Side-chain swaps in a minibinder against a clostridial HMA domain-containing protein

The target is an HMA domain-containing protein from Clostridia.

Target sequence: MKIKYTITGLDCPNCAAKLADKMSALDGVDSAKINFLTEKLTVETSLEENAAYALLQDAASAFSRDVKIEK

Starting binder: SNVSRADRAIAVRLLDEIIAIMRDGRDILIRARAAVRRAEAEASDPQAVLDVGDELQDIMEPLMRGDMSPATIQRAIDDTQRFRDRVAQ

The two are predicted to dock like this:
Amino acid sequence: MKIKYTITGLDCPNCAAKLADKMSALDGVDSAKINFLTEKLTVETSLEENAAYALLQDAASAFSRDVKIEK
Amino acid sequence: SNVSRADRAIAVRLLDEIIAIMRDGRDILIRARAAVRRAEAEASDPQAVLDVGDELQDIMEPLMRGDMSPATIQRAIDDTQRFRDRVAQ
């Protein structure tokens, strides 16, 4: 299943790439990609949507308190 | 392509704005992001703008890695111009 989110709070393009790598390593996440210009997070996952959102938001918050994921 | 004429015009205007931002050379990536957001909000089908943003991500990737040399910026300008001309057809 492919899900798209808005992700804000990343002011460093290299930071966006690092967070995408960390998210791609999460159990149940097949891939995660962040477009810095559109502020879109695209995720391929076998998780249920609410579980995926919670997992991704937890990873974003662990990376930086300023990073927010919006449905 | 089934992009509406109005959304194509928005995409072309965005690409012209991105070229201008790169020629100015100040705060390129933050200003480009703001320009993409404004175009997305204006478009009837935001996906048309998001698709443009995907190609811009690839074109501007060396800038995102921190290579802001004049040669690299000029190459990104040239690639964006070619993309803009393709969208305008």

All structures and effects described here are computed predictions, with no laboratory measurement behind them.

Predicted binding after L56->F is greatly reduced. L56, on binder helix 3, only grazes target L37, and with phenylalanine there the binder cannot be placed reliably. The ring may be too bulky for this spot. The starting binder remains the working design.

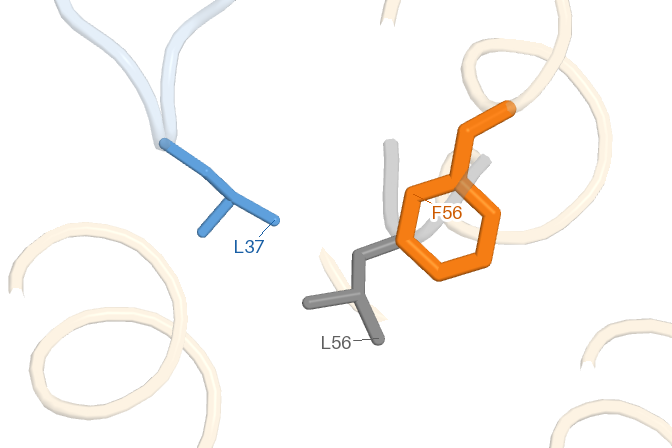
L56->F near target L37, overlaid on the earlier pose, with the old side chain gray, the new one orange and target residues blue. Only one of the repeated predictions is pictured each time, with dashes for its possible hydrogen bonds; a bond that most other predictions lack is treated as absent in the text.

If the binder is edited by E40->L, it is expected to bind more strongly. On helix 2, E40 forms a salt bridge with target K40, whereas leucine makes no lasting contact. Binder R33 also loses its bridge to target E39, so the contacts do not explain the gain. The swap is kept.

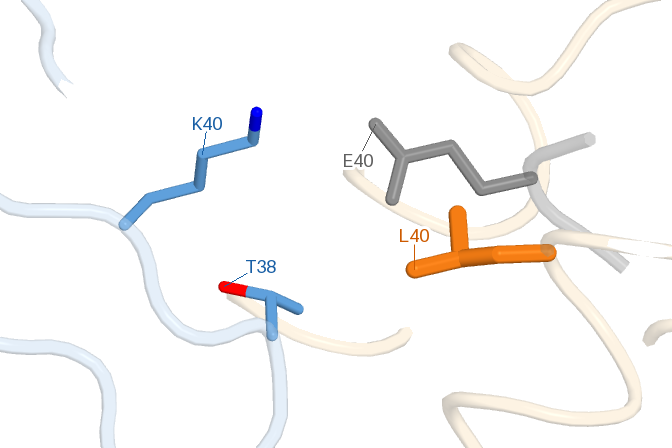
E40->L beside target T38 and K40.

The computed verdict on L29->M is improved binding. Leucine on helix 2 rests against target P13; methionine also reaches F36 and L37, although binder I30 loses contact with target F36. The longer, flexible side chain plausibly covers this hydrophobic patch better. M29 is carried forward.

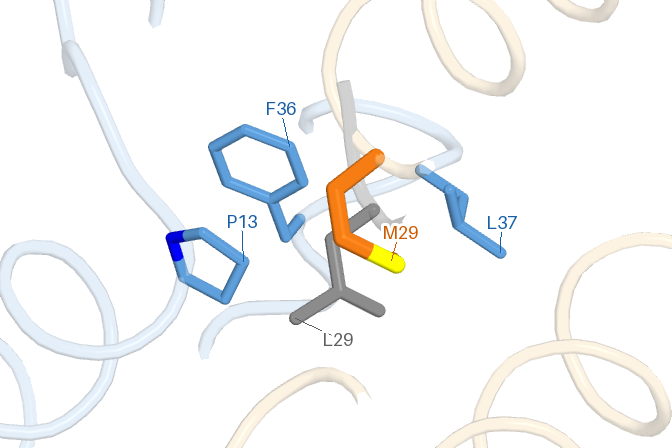
L29->M with target P13, F36 and L37.

The candidate bearing L56->S/I73->R is predicted to outperform the working design. Serine, like leucine, only brushes target L37, and position 73 on helix 4 has no stable target contact either way. Elsewhere, binder Q57 gains a hydrogen bond to the target L37 backbone and binder I30 regains target F36. Binder M64 trades target L37 for A16, and binder L50 leaves target K40. The benefit may be indirect, and neither swap can be credited alone. Both are kept.

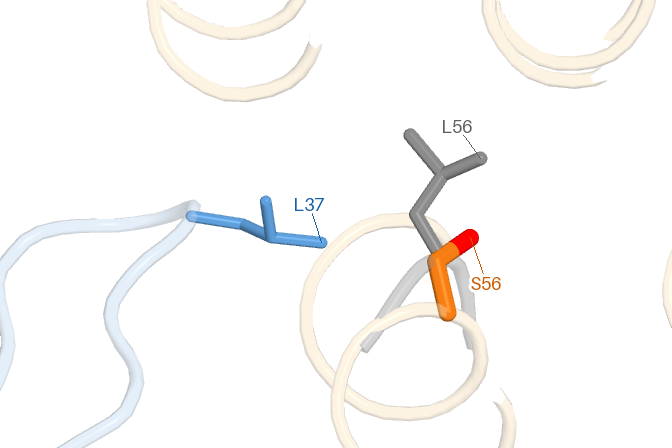
L56->S next to target L37.

Due to R33->M/V36->R, the modelled interaction is severely undermined, and no dependable pose emerges. On binder helix 2, R33 normally bridges to target D11, hydrogen-bonds to the L10 backbone and lies against F36, L37 and E39. Binder V36 touches target L37 and T38. Methionine cannot supply those polar bonds, and arginine may crowd the valine site, but their effects cannot be separated. Neither is kept.

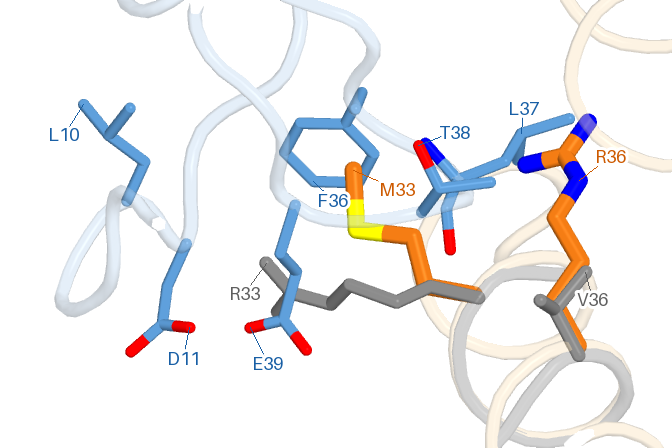
R33->M/V36->R overlaid on the earlier pose, with target L10, D11 and F36 through E39.

For predicted binding, A32->M is harmful. Alanine on helix 2 scarcely reaches target L37. Methionine settles against it, as does binder M64, but binder M29 loses that contact, and binder I30 and R33 lose their packing and salt bridge, respectively, with target D11. The added bulk seems to displace useful neighbors, and A32 stays.

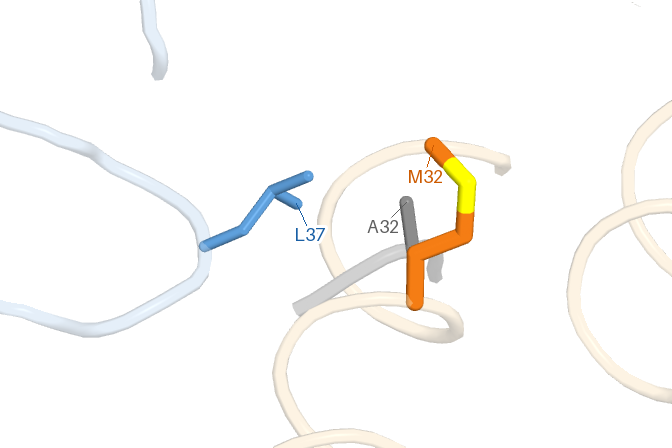
A32->M beside target L37.

Binding after R65->Y is predicted to fall. Arginine on helix 3 lies against target A17 and pairs with D21. Tyrosine keeps the packing but lacks the charge, a likely cause of the decline. Binder M64 also loses target A16 and F36, while binder Q57 gains a hydrogen bond to the target I34 backbone. The swap is dropped.

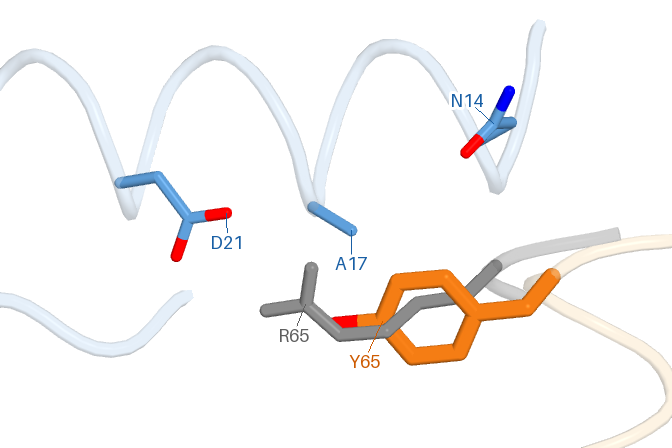
R65->Y with target N14, A17 and D21.

If the working design receives R33->E/V36->I, it is expected to bind far less strongly. Glutamate still touches target F36 and L37, but gives up the bonds to L10 and D11 and brings negative charge close to E39. Isoleucine keeps target L37 but loses T38. Reversing the charge beside an acidic patch is the likeliest problem, though it is not tested alone. Both swaps are discarded.

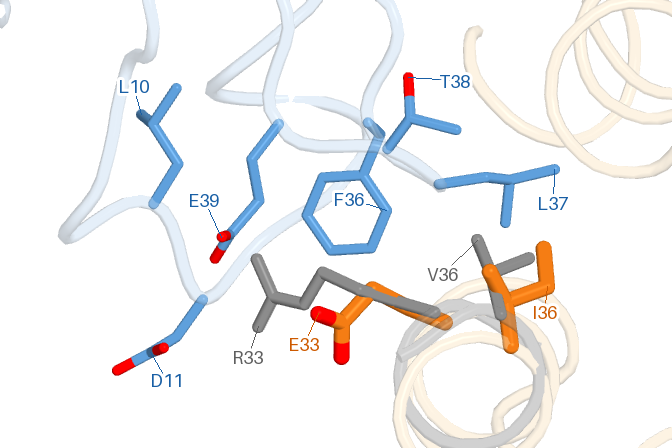
R33->E/V36->I with target L10, D11 and F36 through E39.

The verdict on I28->P/R37->Y is improved predicted binding. On helix 2, tyrosine replaces arginine's salt bridge to target E39 with a hydrogen bond and packing. Binder R33 gains a hydrogen bond to the target F36 backbone, while binder I30 and V36 lose target D11 and L37, respectively. Position 28 makes no persistent target contact before or after, although proline can bend a helix and so might act indirectly. The contributions are unresolved, and both swaps enter the working design.

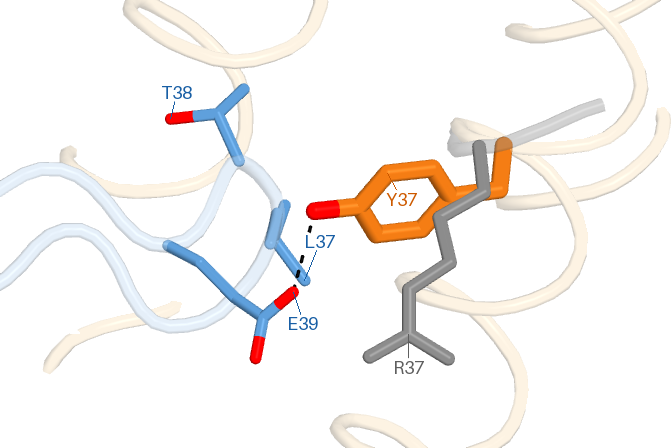
R37->Y with target L37, T38 and E39.

The candidate bearing Q57->N/M64->I falls far below the working design in predicted binding. Both positions lie on helix 3. The shorter asparagine touches target N35 and L37 and still hydrogen-bonds to the F36 backbone, but no longer to that of L37. Isoleucine retains target P13 and the backbone bond to N14, yet loses A16, A17 and F36. Reduced reach at either position could be responsible, and neither swap is kept.

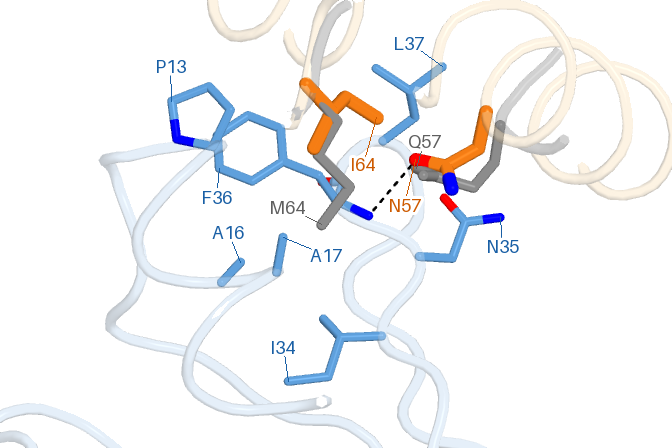
Q57->N/M64->I with target P13, A16, A17 and I34 through L37.

Due to Q57->W, the computed interaction is greatly weakened. Tryptophan spreads over target I34 through L37 but forfeits glutamine's hydrogen bonds to the F36 and L37 backbone. Binder M29, R33 and M64 also lose contacts with that loop. Well-placed hydrogen bonds appear to matter more here than broad coverage, and Q57 stays.

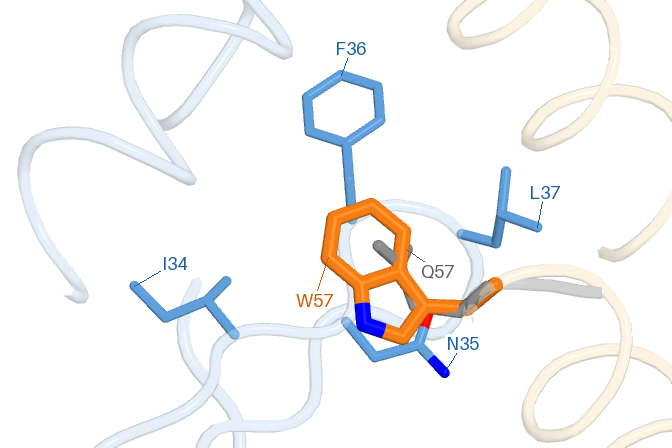
Q57->W with target I34, N35, F36 and L37.

For modelled binding, R65->S is very harmful. Serine merely skims target N14, giving up both the A17 packing and the D21 salt bridge. Hydrogen bonds from binder R33 to target F36 and from binder G53 to target N35 also disappear. Together with the tyrosine result, this suggests that both length and positive charge matter. R65 is retained.

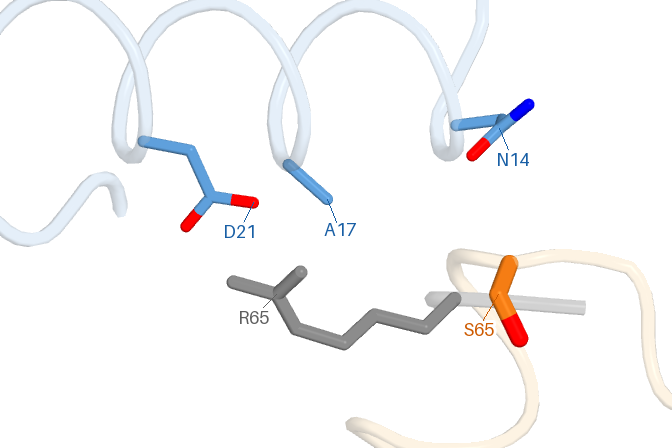
R65->S with target N14, A17 and D21.

Predicted binding after G53->Y is sharply reduced. This helix 3 glycine hydrogen-bonds through its backbone to target N35, and the tyrosine candidate has no trustworthy placement. Such a close approach probably leaves no room for a large ring. G53 stays.

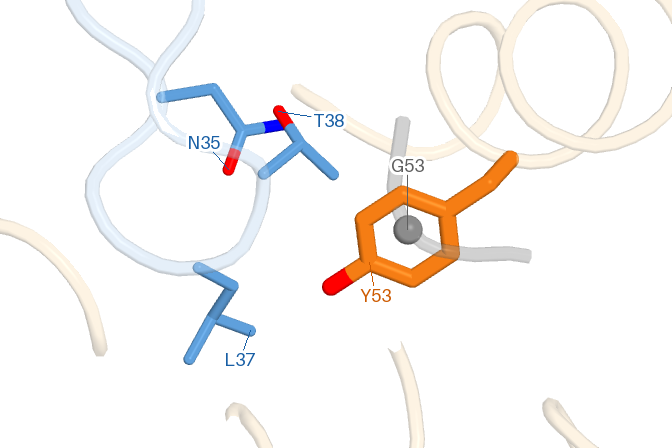
G53->Y overlaid on the earlier pose, with target N35, L37 and T38.

If the binder is edited by S56->T, it is expected to bind about as strongly. Threonine turns a glancing touch on target L37 into packing, with no evident benefit. The position appears to tolerate an extra methyl group, and the working design keeps serine.

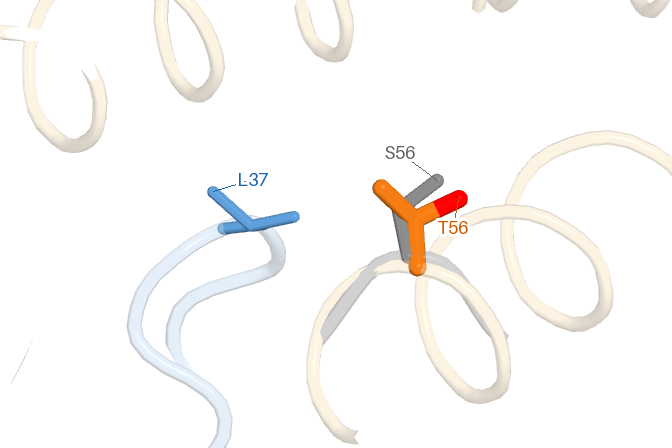
S56->T next to target L37.

The computed verdict on S56->F/R65->S is much reduced binding. Phenylalanine lies against target L37, while serine again loses target A17 and D21. Binder R33 also loses its bridge to target D11, and binder Q57 its bond to target F36. Because R65->S alone causes a large drop, the ring's share is unclear. Neither swap is kept.

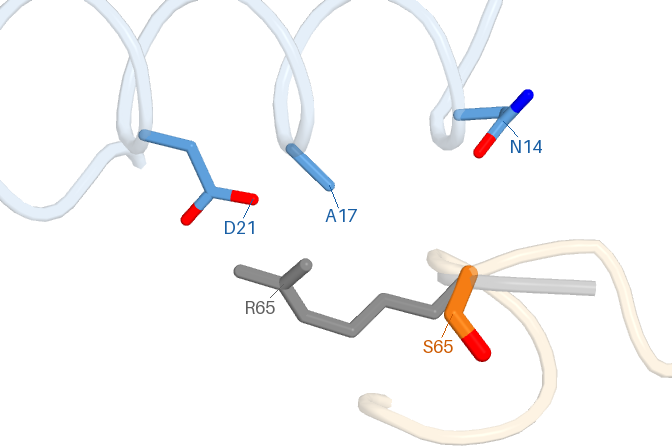
R65->S in the paired swap, with target N14, A17 and D21.

The candidate bearing I30->K/Y37->T is predicted to underperform the working design. On helix 2, lysine preserves isoleucine's contact with target F36, but threonine loses tyrosine's hydrogen bond and packing with target E39. That loss is a plausible cause, even though binder V36 regains target L37, but a cost from lysine cannot be excluded. Both swaps are dropped.

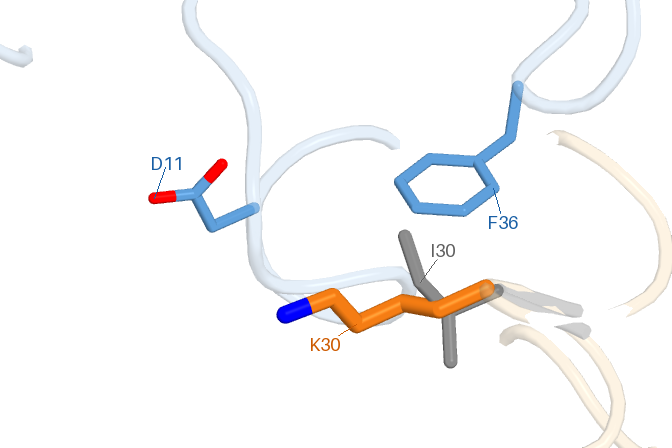
I30->K with target D11 and F36.

The best design overall carries I28->P/L29->M/R37->Y/E40->L/L56->S/I73->R. It is predicted to bind far better than the starting binder, and its interface is modelled with confidence.

Final binder: SNVSRADRAIAVRLLDEIIAIMRDGRDPMIRARAAVYRALAEASDPQAVLDVGDESQDIMEPLMRGDMSPATRQRAIDDTQRFRDRVAQ

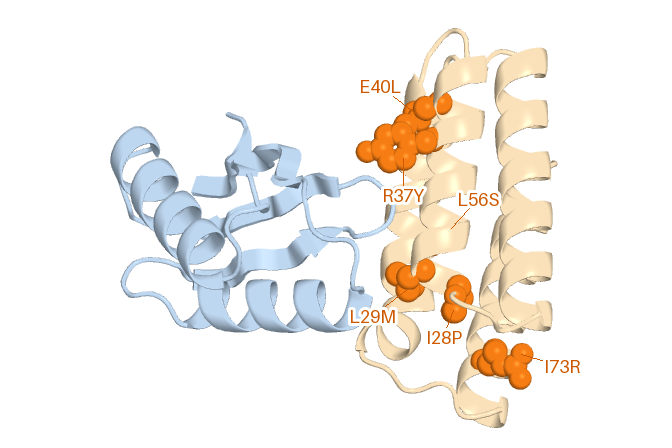
The final complex, with the target pale blue, the binder pale orange and side chains that differ from the start as orange spheres.

The predictions favor a binder that covers the target's hydrophobic P13, F36 and L37 and meets the acidic residues around them. On binder helix 2, this means a flexible methionine at 29, with isoleucine at 30 alongside, arginine at 33 facing target D11 and E39, and tyrosine at 37 against target E39. On binder helix 3, it means glycine at 53 and glutamine at 57 for close hydrogen bonding to target N35 and the following loop, methionine at 64 for hydrophobic reach, and arginine at 65 to pair with target D21. Support for binder positions 30, 33, 37 and 64 comes only from paired swaps, and binder D54, which also bonds to target N35, is untested.

The predictions disfavor large side chains at binder positions 32 and 53 and an aromatic ring at 56, where serine and threonine do about equally well. They also disfavor removing the positive charge at 33 or 65, and trading the hydrogen bonds of Q57 for extra bulk.